A cysteine on a short strand lies at the heart of this binding site, surrounded by glycines and hydrophobic side chains, with charged helices on either side. The target is a glutaredoxin domain-containing protein from a sponge (Porifera), and the binder is a nanobody. All structures and binding effects here are model predictions, not experimental findings.

Target sequence: MAAKELVDKILKENKVAVFSKSYCPYCKMAKASLNETGVKYYLMEMEDRPDCDAIQNYLAQLTGGRTVPRVFIGGVCIGGGSETQEMQRSGELVAKLKEVGAL

Starting nanobody: QVQLQESGGGLVQAGDSLRLSCTTSGSSISDYYVGWFRQAPGEEREFGASISHIDLINYADSVKGRFTISRDNAKNTVYLQMNSLKAEDTAVYYCAAVHRFRLRPSRWYDYWGQGTQVTVSS

Modelled complex:
């Protein structure tokens, strides 16, 4: 499955999705912030995938950024780990998750 | 930069249907996450429904099963089909949009329409 088709399918099927590399501190930060809410989310740890570069290239095309994590709520990229943590600290993360029906 | 215009509001009876339209200008709707919100007098603005640029759809519990959101990129329009209307659906309905590359921690939607009044009489 081509990277575009794979990512688009994931975003269509999941209200919350995280594209991540397990060793990345910002990815751990994003996951920790989401875990505090109790939300279920799709997680792709990409570092050992043969299509990792293709997925990151498509994510860059889709979001304007190639870095990990890429965090999506309701099909809209909210950014990476710092943005997710900031939304959690302000209470906005829970509010947005409820808005899209993920909580 | 995108501009949004709602249309299709009006006065109807309980049980009736209405279709609202949100038409974009200045940019294609195909790049935007679009939401419908509503606000009754003296109340906070309330989420109703949303559709992403890849057609991921969400509904508030209060409208699920009665409202249907859809997108027509060729017409630069997002629709809200409202069936089985109730008096409690009376509100000004707003569409709002955010570009698929733009989400900010302190707000989600960058652009808002002026609103269209829906009044449901019993």
């Amino acid at each position: 499955m081509a990277a575009k088709e794979l990512v688009d399918k994931i975003l269509k099927e999941n209200k919350v999705a995280v594209f991540s590399k397990s060793y990345c501190p910002y990815c751990k930060m994003a996951k920790a912030s989401l875990n505090e809410t109790g939300v279920k989310y799709y997680l792709m740890e990409m570092e050992d995938r043969p299509d990792c570069d293709a997925i990151q290239n498509y994510l860059a095309q889709l979001t304007g950024g190639r870095t990990v994590p890429r965090v999506f709520i309701g099909g809209v990229c909210i950014g990476g780990g710092s943005e997710t943590q900031e939304m959690q600290r302000s209470g906005e993360l829970v509010a947005k998750l409820k808005e899209v029906g993920a909580l | 930069q995108v501009q949004l215009q709602e249309s299709g509001g009006g006065l109807v009876q309980a049980g009736d249907s209405l279709r609202l339209s949100c038409t974009t200008s200045g940019s294609s709707i195909s790049d935007y996450y679009v939401g419908w919100f509503r606000q009754a007098p003296g109340e906070e603005r309330e989420f109703g429904a949303s559709i992403s640029h890849i057609d991921l759809i969400n509904y508030a519990d209060s409208v699920k099963g009665r409202f249907t959101i859809s997108r027509d990129n060729a017409k630069n329009t997002v629709y809200l089909q409202m069936n089985s209307l109730k008096a409690e659906d009376t509100a000004v309905y707003y569409c709002a949009a955010v570009h698929r590359f733009r989400l900010r921690p302190s707000r989600w939607y960058d652009y808002w329409g002026q609103g269209t009044q829906v009044t449901v009489s019993s």

Numbering runs sequentially along each chain, without an antibody scheme. Every swap is made in the binder's best design so far, called the baseline.

Problem: Briefly, histidine 53 to phenylalanine, asparagine 58 to aspartate, and binding?

Solution: Greatly impaired, the model predicts. In the baseline, these CDR2 residues rest against target Leu62 and Val100, respectively; the variant cannot be placed reliably. Aspartate may be unwelcome near target Glu99, but either swap could be responsible.

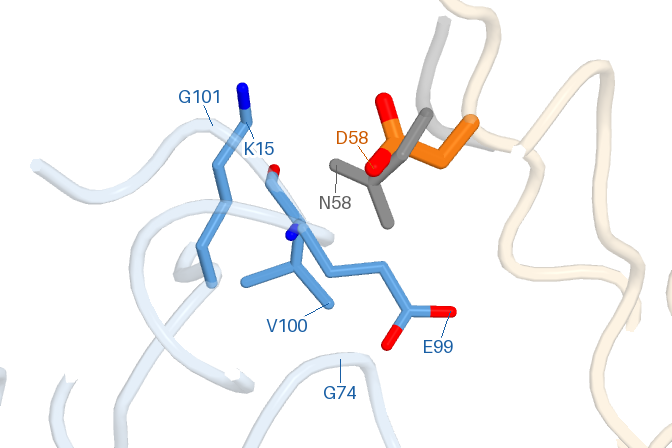
Asparagine 58 to aspartate, with the old side chain gray, the new one orange, and target residues including Glu99 and Val100 blue. Only one of the repeated predictions is pictured each time, with dashes for its possible hydrogen bonds; only those that persist from model to model count as bonds in the text.

Problem: What's the binding outcome of leucine 56 to serine with asparagine 58 to leucine?

Solution: A large predicted reduction. Binder Leu56 lies against target Lys12 and Gly74, and Asn58 against target Val100. Exchanging the greasy and polar characters of these CDR2 positions leaves no dependable pose.

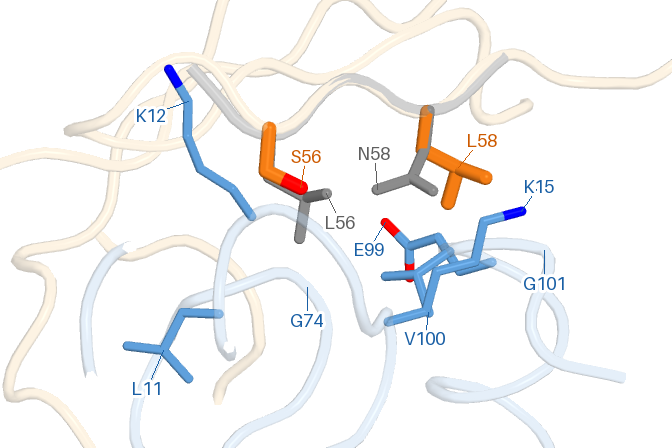
Leucine 56 to serine and asparagine 58 to leucine, overlaid on the earlier pose near target Lys12, Gly74 and Val100.

Problem: Does the variant with proline 105 to aspartate and tryptophan 108 to glutamate lose affinity?

Solution: Yes, much predicted affinity is lost, and the pose becomes uncertain. In baseline CDR3, Pro105 meets target Glu86 and Met87, while Trp108 covers target Ile73 and Lys96. Acids probably suit this partly greasy, glutamate-lined surface poorly.

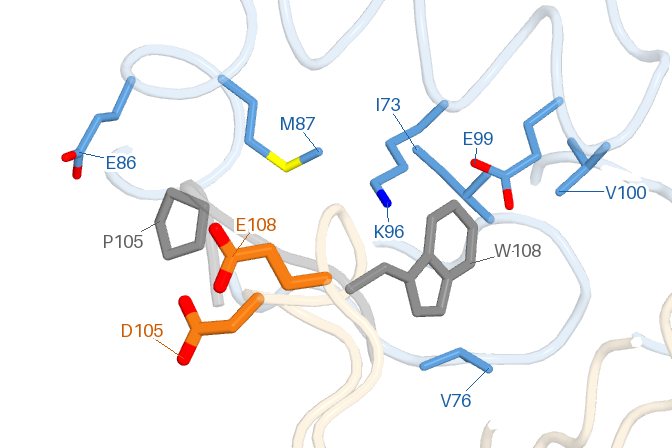
Proline 105 to aspartate and tryptophan 108 to glutamate, overlaid on the earlier pose near target Ile73, Glu86 and Met87.

Problem: Would phenylalanine 101 to serine with leucine 103 to isoleucine strengthen the grip?

Solution: No, the predicted grip weakens sharply. In CDR3, Phe101 leans on target Gln61, Leu62 and Thr63, and Leu103 on target Cys77. No trustworthy pose emerges, perhaps because serine cannot replace the ring's broad surface.

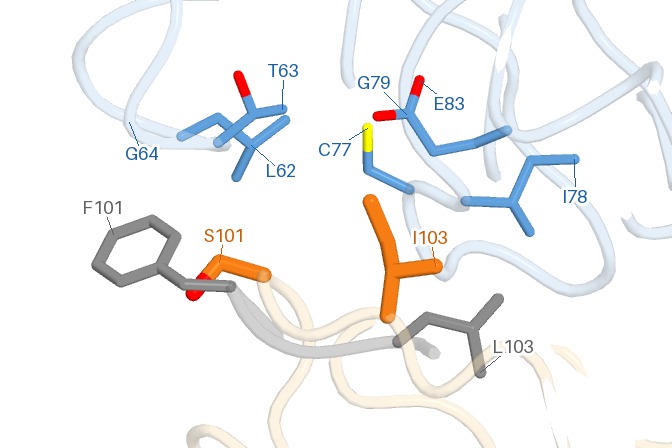
Phenylalanine 101 to serine and leucine 103 to isoleucine near target Leu62, Thr63 and Cys77.

Problem: Briefly, leucine 103 to threonine, proline 105 to arginine, and binding?

Solution: Improved in the prediction, so this design becomes the baseline. The old contacts with target Cys77, Glu86 and Met87 go, and neither new residue settles against the target. Instead, binder Arg104, between them, gains a salt bridge to target Glu83, suggesting that the loop rearranges.

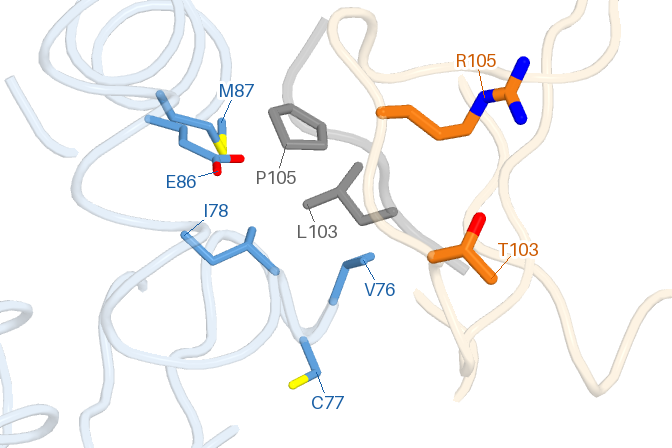
Leucine 103 to threonine and proline 105 to arginine near target Cys77, Glu86 and Met87.

Problem: What's the binding outcome of arginine 102 to lysine with tyrosine 109 to isoleucine?

Solution: A steep computed reduction, with no reliable pose. In CDR3, Arg102 only grazes target Val76, Cys77, Ile78 and Met87, but Tyr109 hydrogen-bonds to target Glu99. Lysine keeps the charge, so isoleucine's missing hydroxyl is the likelier cause.

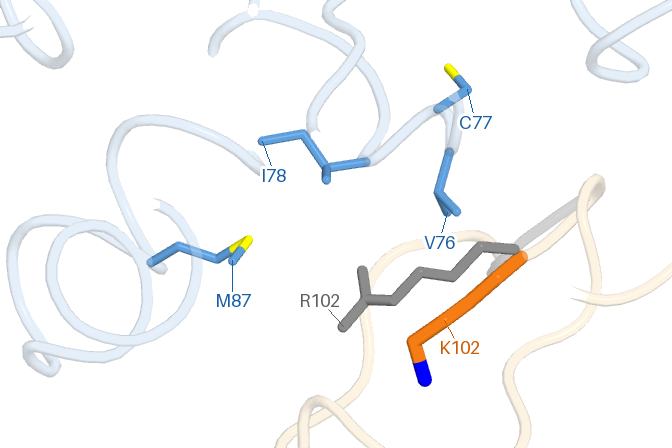
Arginine 102 to lysine near target Val76, Cys77, Ile78 and Met87.

Problem: Does the variant with tyrosine 33 to asparagine and serine 52 to proline lose affinity?

Solution: Yes, predicted affinity falls heavily, and no clear placement is found. CDR1's Tyr33 covers target Gly74 and Val76, while CDR2's Ser52 brushes target Gly74 and Gly75. Asparagine offers less covering surface, and proline may distort the loop.

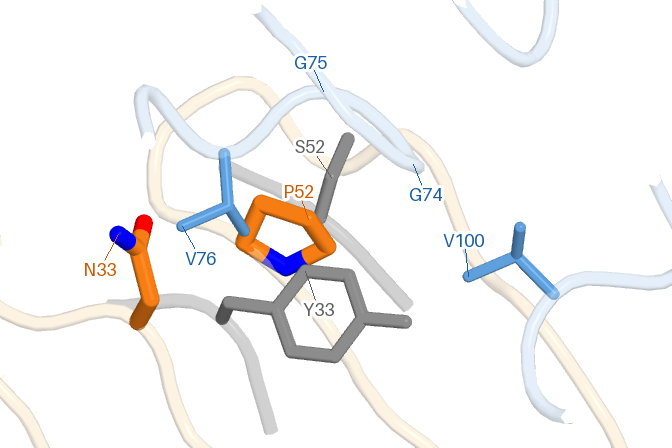
Tyrosine 33 to asparagine and serine 52 to proline near target Gly74, Gly75 and Val76.

Problem: Would asparagine 58 to glutamine with arginine 104 to leucine strengthen the grip?

Solution: No, the modelled grip weakens. The pose shifts, and the longer Gln58 leaves target Val100 to hydrogen-bond with the backbone of target Leu11, Asn14 and Gly75. Uncharged Leu104 forfeits the salt bridge to target Glu83. New hydrogen bonds need not repay what is lost.

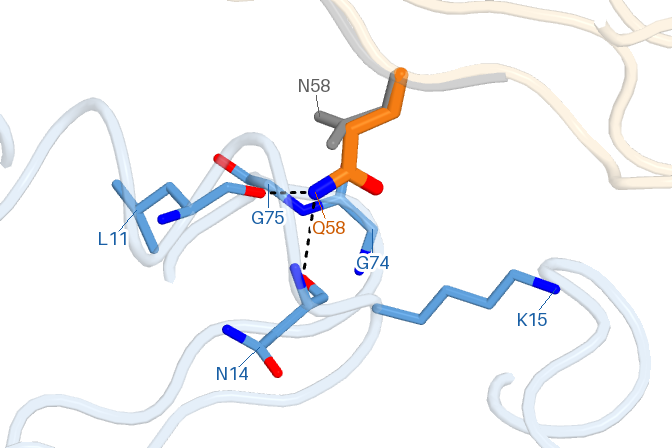
Asparagine 58 to glutamine near target Leu11, Asn14 and Gly75, with the old binder overlaid on the new pose.

Problem: Briefly, isoleucine 54 to valine, arginine 100 to valine, and binding?

Solution: Predicted to improve, and both swaps enter the baseline. In CDR2, Val54 gives up target Leu11 but keeps Lys12, adding a hydrogen bond to it through its own backbone. In CDR3, Arg100 only skims target Gln61 to Thr63, whereas the new valine nestles against target Gly75 and Val76 and bonds backbone to backbone with Cys77. Valine's liking for strand geometry may help. Binder Asn58 also gains a hydrogen bond to the backbone of target Glu99.

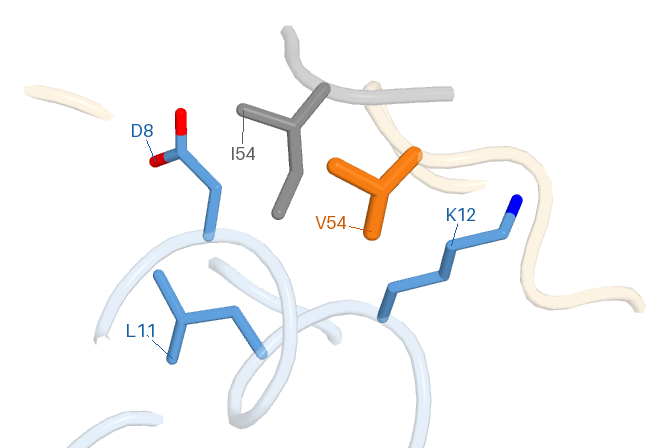
Isoleucine 54 to valine near target Asp8, Leu11 and Lys12.

Problem: What's the binding outcome of leucine 56 to phenylalanine with tyrosine 109 to leucine?

Solution: A large predicted reduction. Phe56 keeps leucine's contacts with target Lys12 and Lys15 and adds Asn14. However, Leu109 loses tyrosine's hydrogen bond and contact with target Glu99, and framework Phe47 also leaves that glutamate, which probably outweighs the gain.

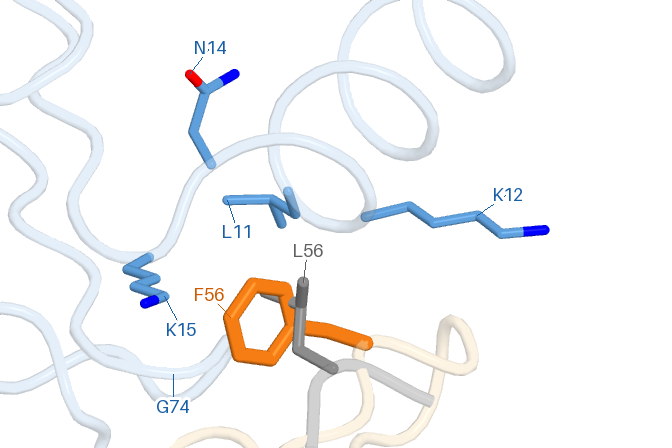
Leucine 56 to phenylalanine near target Lys12, Asn14 and Lys15.

Problem: Does the variant with leucine 56 to glycine and valine 100 to tyrosine lose affinity?

Solution: No, predicted affinity is roughly preserved, and the baseline stays. Gly56 drops target Lys15 and hardly reaches Lys12. Tyr100 trades target Gly75 and Val76 for Leu62 but retains the backbone bond to Cys77, which may matter more than side-chain identity.

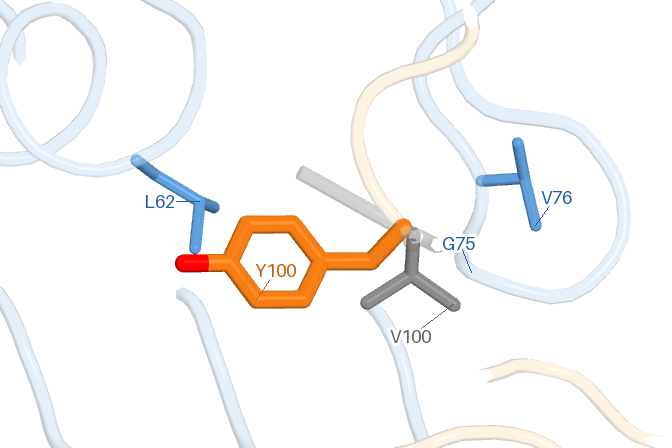
Valine 100 to tyrosine near target Leu62, Gly75 and Val76.

Problem: Would leucine 56 to valine with phenylalanine 101 to isoleucine strengthen the grip?

Solution: No, the computed grip is far weaker, with no dependable pose. Baseline Leu56 touches target Lys12 and Lys15, and Phe101 touches target Leu62. Since the Gly56 design holds up, suspicion falls on losing the aromatic ring.

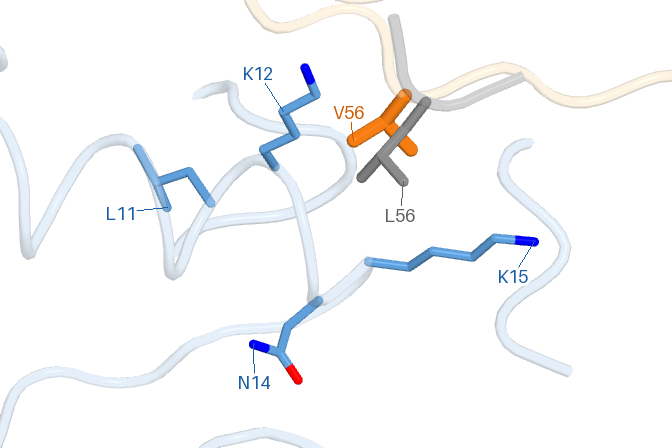
Leucine 56 to valine near target Lys12 and Lys15.

Problem: Briefly, valine 98 to lysine, tyrosine 109 to asparagine, and binding?

Solution: Severely impaired in the model, and the pose is unresolved. Lysine puts charge where CDR3's Val98 brushes hydrophobic target Val76. Asparagine is polar but probably too short to reproduce Tyr109's bond to target Glu99.

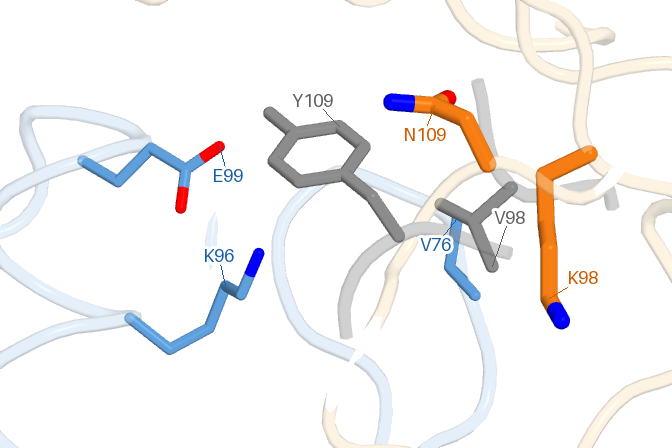
Valine 98 to lysine and tyrosine 109 to asparagine near target Val76, Lys96 and Glu99.

Problem: What's the binding outcome of tyrosine 33 to serine with serine 52 to isoleucine?

Solution: A major predicted reduction. Tyr33 spans target Gly74, Val76 and Val100, but serine merely grazes Val76. Ile52 presses on target Gly74 and Gly75, where Ser52 only brushes Gly74. The disruption spreads: binder His53 leaves target Gly75, Trp108 leaves target Ile73, and Tyr109 loses its bond to target Glu99.

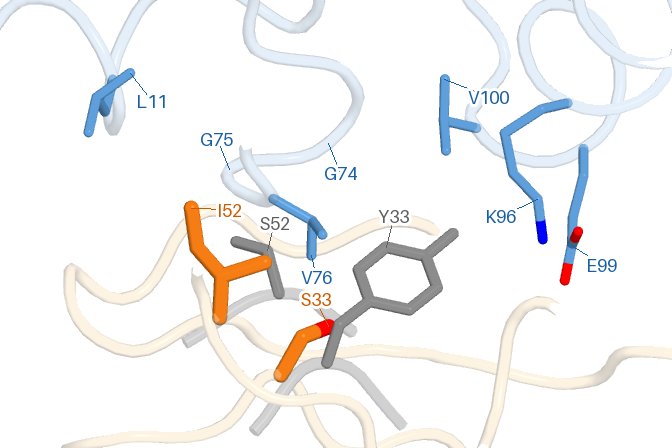
Tyrosine 33 to serine and serine 52 to isoleucine near target Gly74, Gly75 and Val76.

Problem: Does the variant with asparagine 58 to phenylalanine and arginine 102 to aspartate lose affinity?

Solution: Yes, predicted affinity is lost. In a shifted pose, Phe58 meets target Lys15 and Gly74 instead of Val100, and its ring cannot supply asparagine's hydrogen bond to the backbone of target Glu99. Asp102 loses arginine's faint touch on target Cys77.

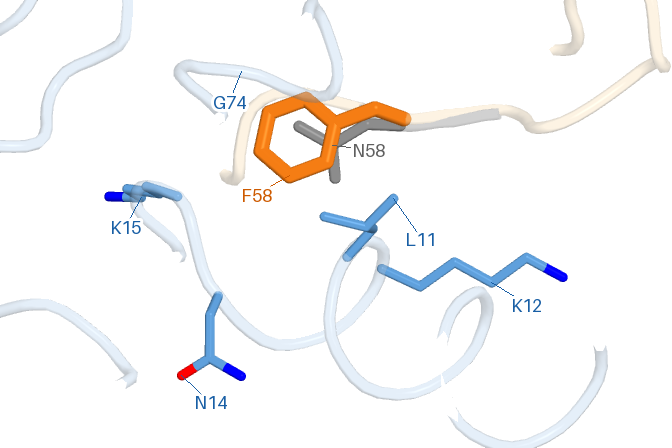
Asparagine 58 to phenylalanine near target Lys15 and Gly74, with the old binder overlaid on the new pose.

Problem: Would serine 50 to glycine with tyrosine 109 to glycine strengthen the grip?

Solution: No, the predicted grip weakens greatly, leaving no credible pose. CDR2's Ser50 lightly touches target Glu99, while Tyr109 rests on it and hydrogen-bonds to it. Glycines offer that glutamate no side chain and may loosen the binder.

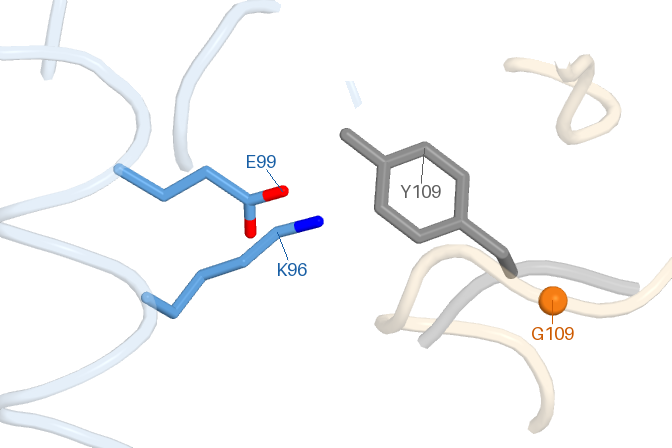
Tyrosine 109 to glycine near target Lys96 and Glu99.

Problem: Briefly, histidine 99 to lysine, tyrosine 109 to arginine, and binding?

Solution: Strongly impaired, by prediction, with no settled pose. CDR3's His99 only skims target Val76. Arginine could in principle pair with target Glu99 as Tyr109 does, but nearby target Lys96 may repel it.

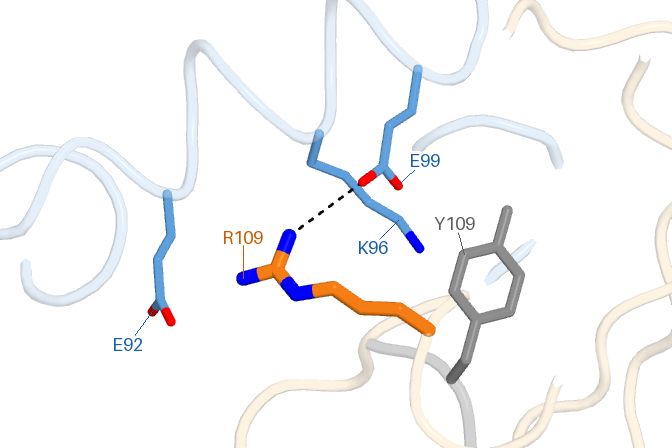
Tyrosine 109 to arginine near target Glu92, Lys96 and Glu99.

Problem: What's the binding outcome of asparagine 58 to tyrosine with tyrosine 109 to aspartate?

Solution: A large modelled reduction, and the placement is unreliable. Both original residues hydrogen-bond to target Glu99, Asn58 to its backbone. Tyrosine may be too bulky at 58, and aspartate at 109 would face a like charge.

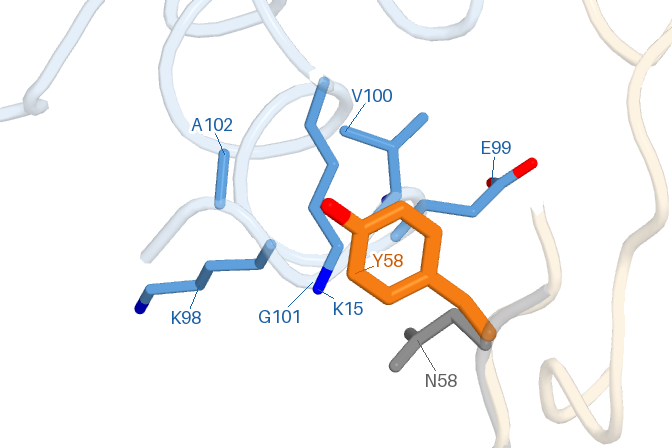
Asparagine 58 to tyrosine, overlaid on the earlier pose near target Lys98, Glu99 and Val100.

Problem: Does the variant with aspartate 55 to glutamate and threonine 103 to proline lose affinity?

Solution: No, it gains substantial predicted affinity and becomes the baseline. Direct contacts explain little: CDR2's Glu55 loses aspartate's light touch on target Lys12, and Pro103 grazes target Val76 as well as the Cys77 that threonine brushes. Elsewhere, binder Asn58 and Arg102 gain hydrogen bonds to the backbone of target Lys98 and Gln61, respectively, and binder Phe101 reaches target Phe72. Proline may brace CDR3, though neither swap is tested alone.

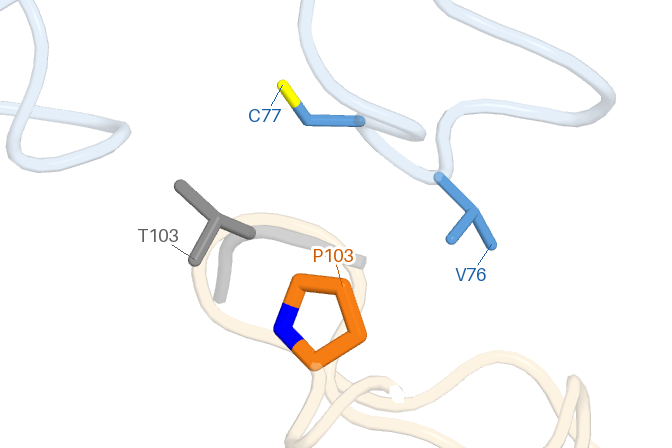
Threonine 103 to proline near target Val76 and Cys77, with the old binder overlaid on the new pose.

This design is the best overall, with a confidently modelled interface and far better predicted binding than the start. It carries Val54, Glu55, Val100, Pro103 and Arg105.

Final nanobody: QVQLQESGGGLVQAGDSLRLSCTTSGSSISDYYVGWFRQAPGEEREFGASISHVELINYADSVKGRFTISRDNAKNTVYLQMNSLKAEDTAVYYCAAVHVFRPRRSRWYDYWGQGTQVTVSS

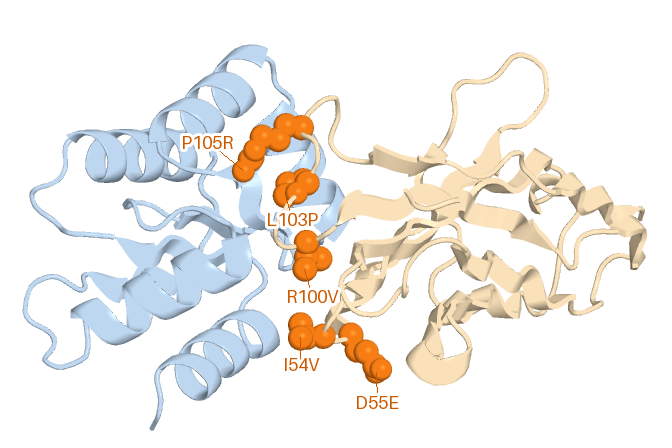
The final complex, with the target pale blue, the binder pale orange, and side chains differing from the start as orange spheres.

Because swaps come in pairs, preferences at single positions are inferences. The predictions favor hydrophobic cover over the target's stretch from Phe72 to Ile78, supplied by aromatic binder Tyr33, Phe101 and Trp108 and compact Val98. Binder position 100 should bond backbone to backbone with target Cys77, which both valine and tyrosine manage.

Around target Glu99, the predictions favor framework Phe47 for contact and two hydrogen-bond donors, the small amide of Asn58 and the long-reaching hydroxyl of Tyr109; every design replacing either donor fares worse. Binder Arg102 and Arg105 bond to target backbone, at Gln61 and Leu62 and at Ile78, respectively, with proline accepted at 103. Binder Arg104's earlier salt bridge is not among the final contacts. The models argue against stripping the aromatic rings, crowding position 52, or placing acids near the target's glutamates.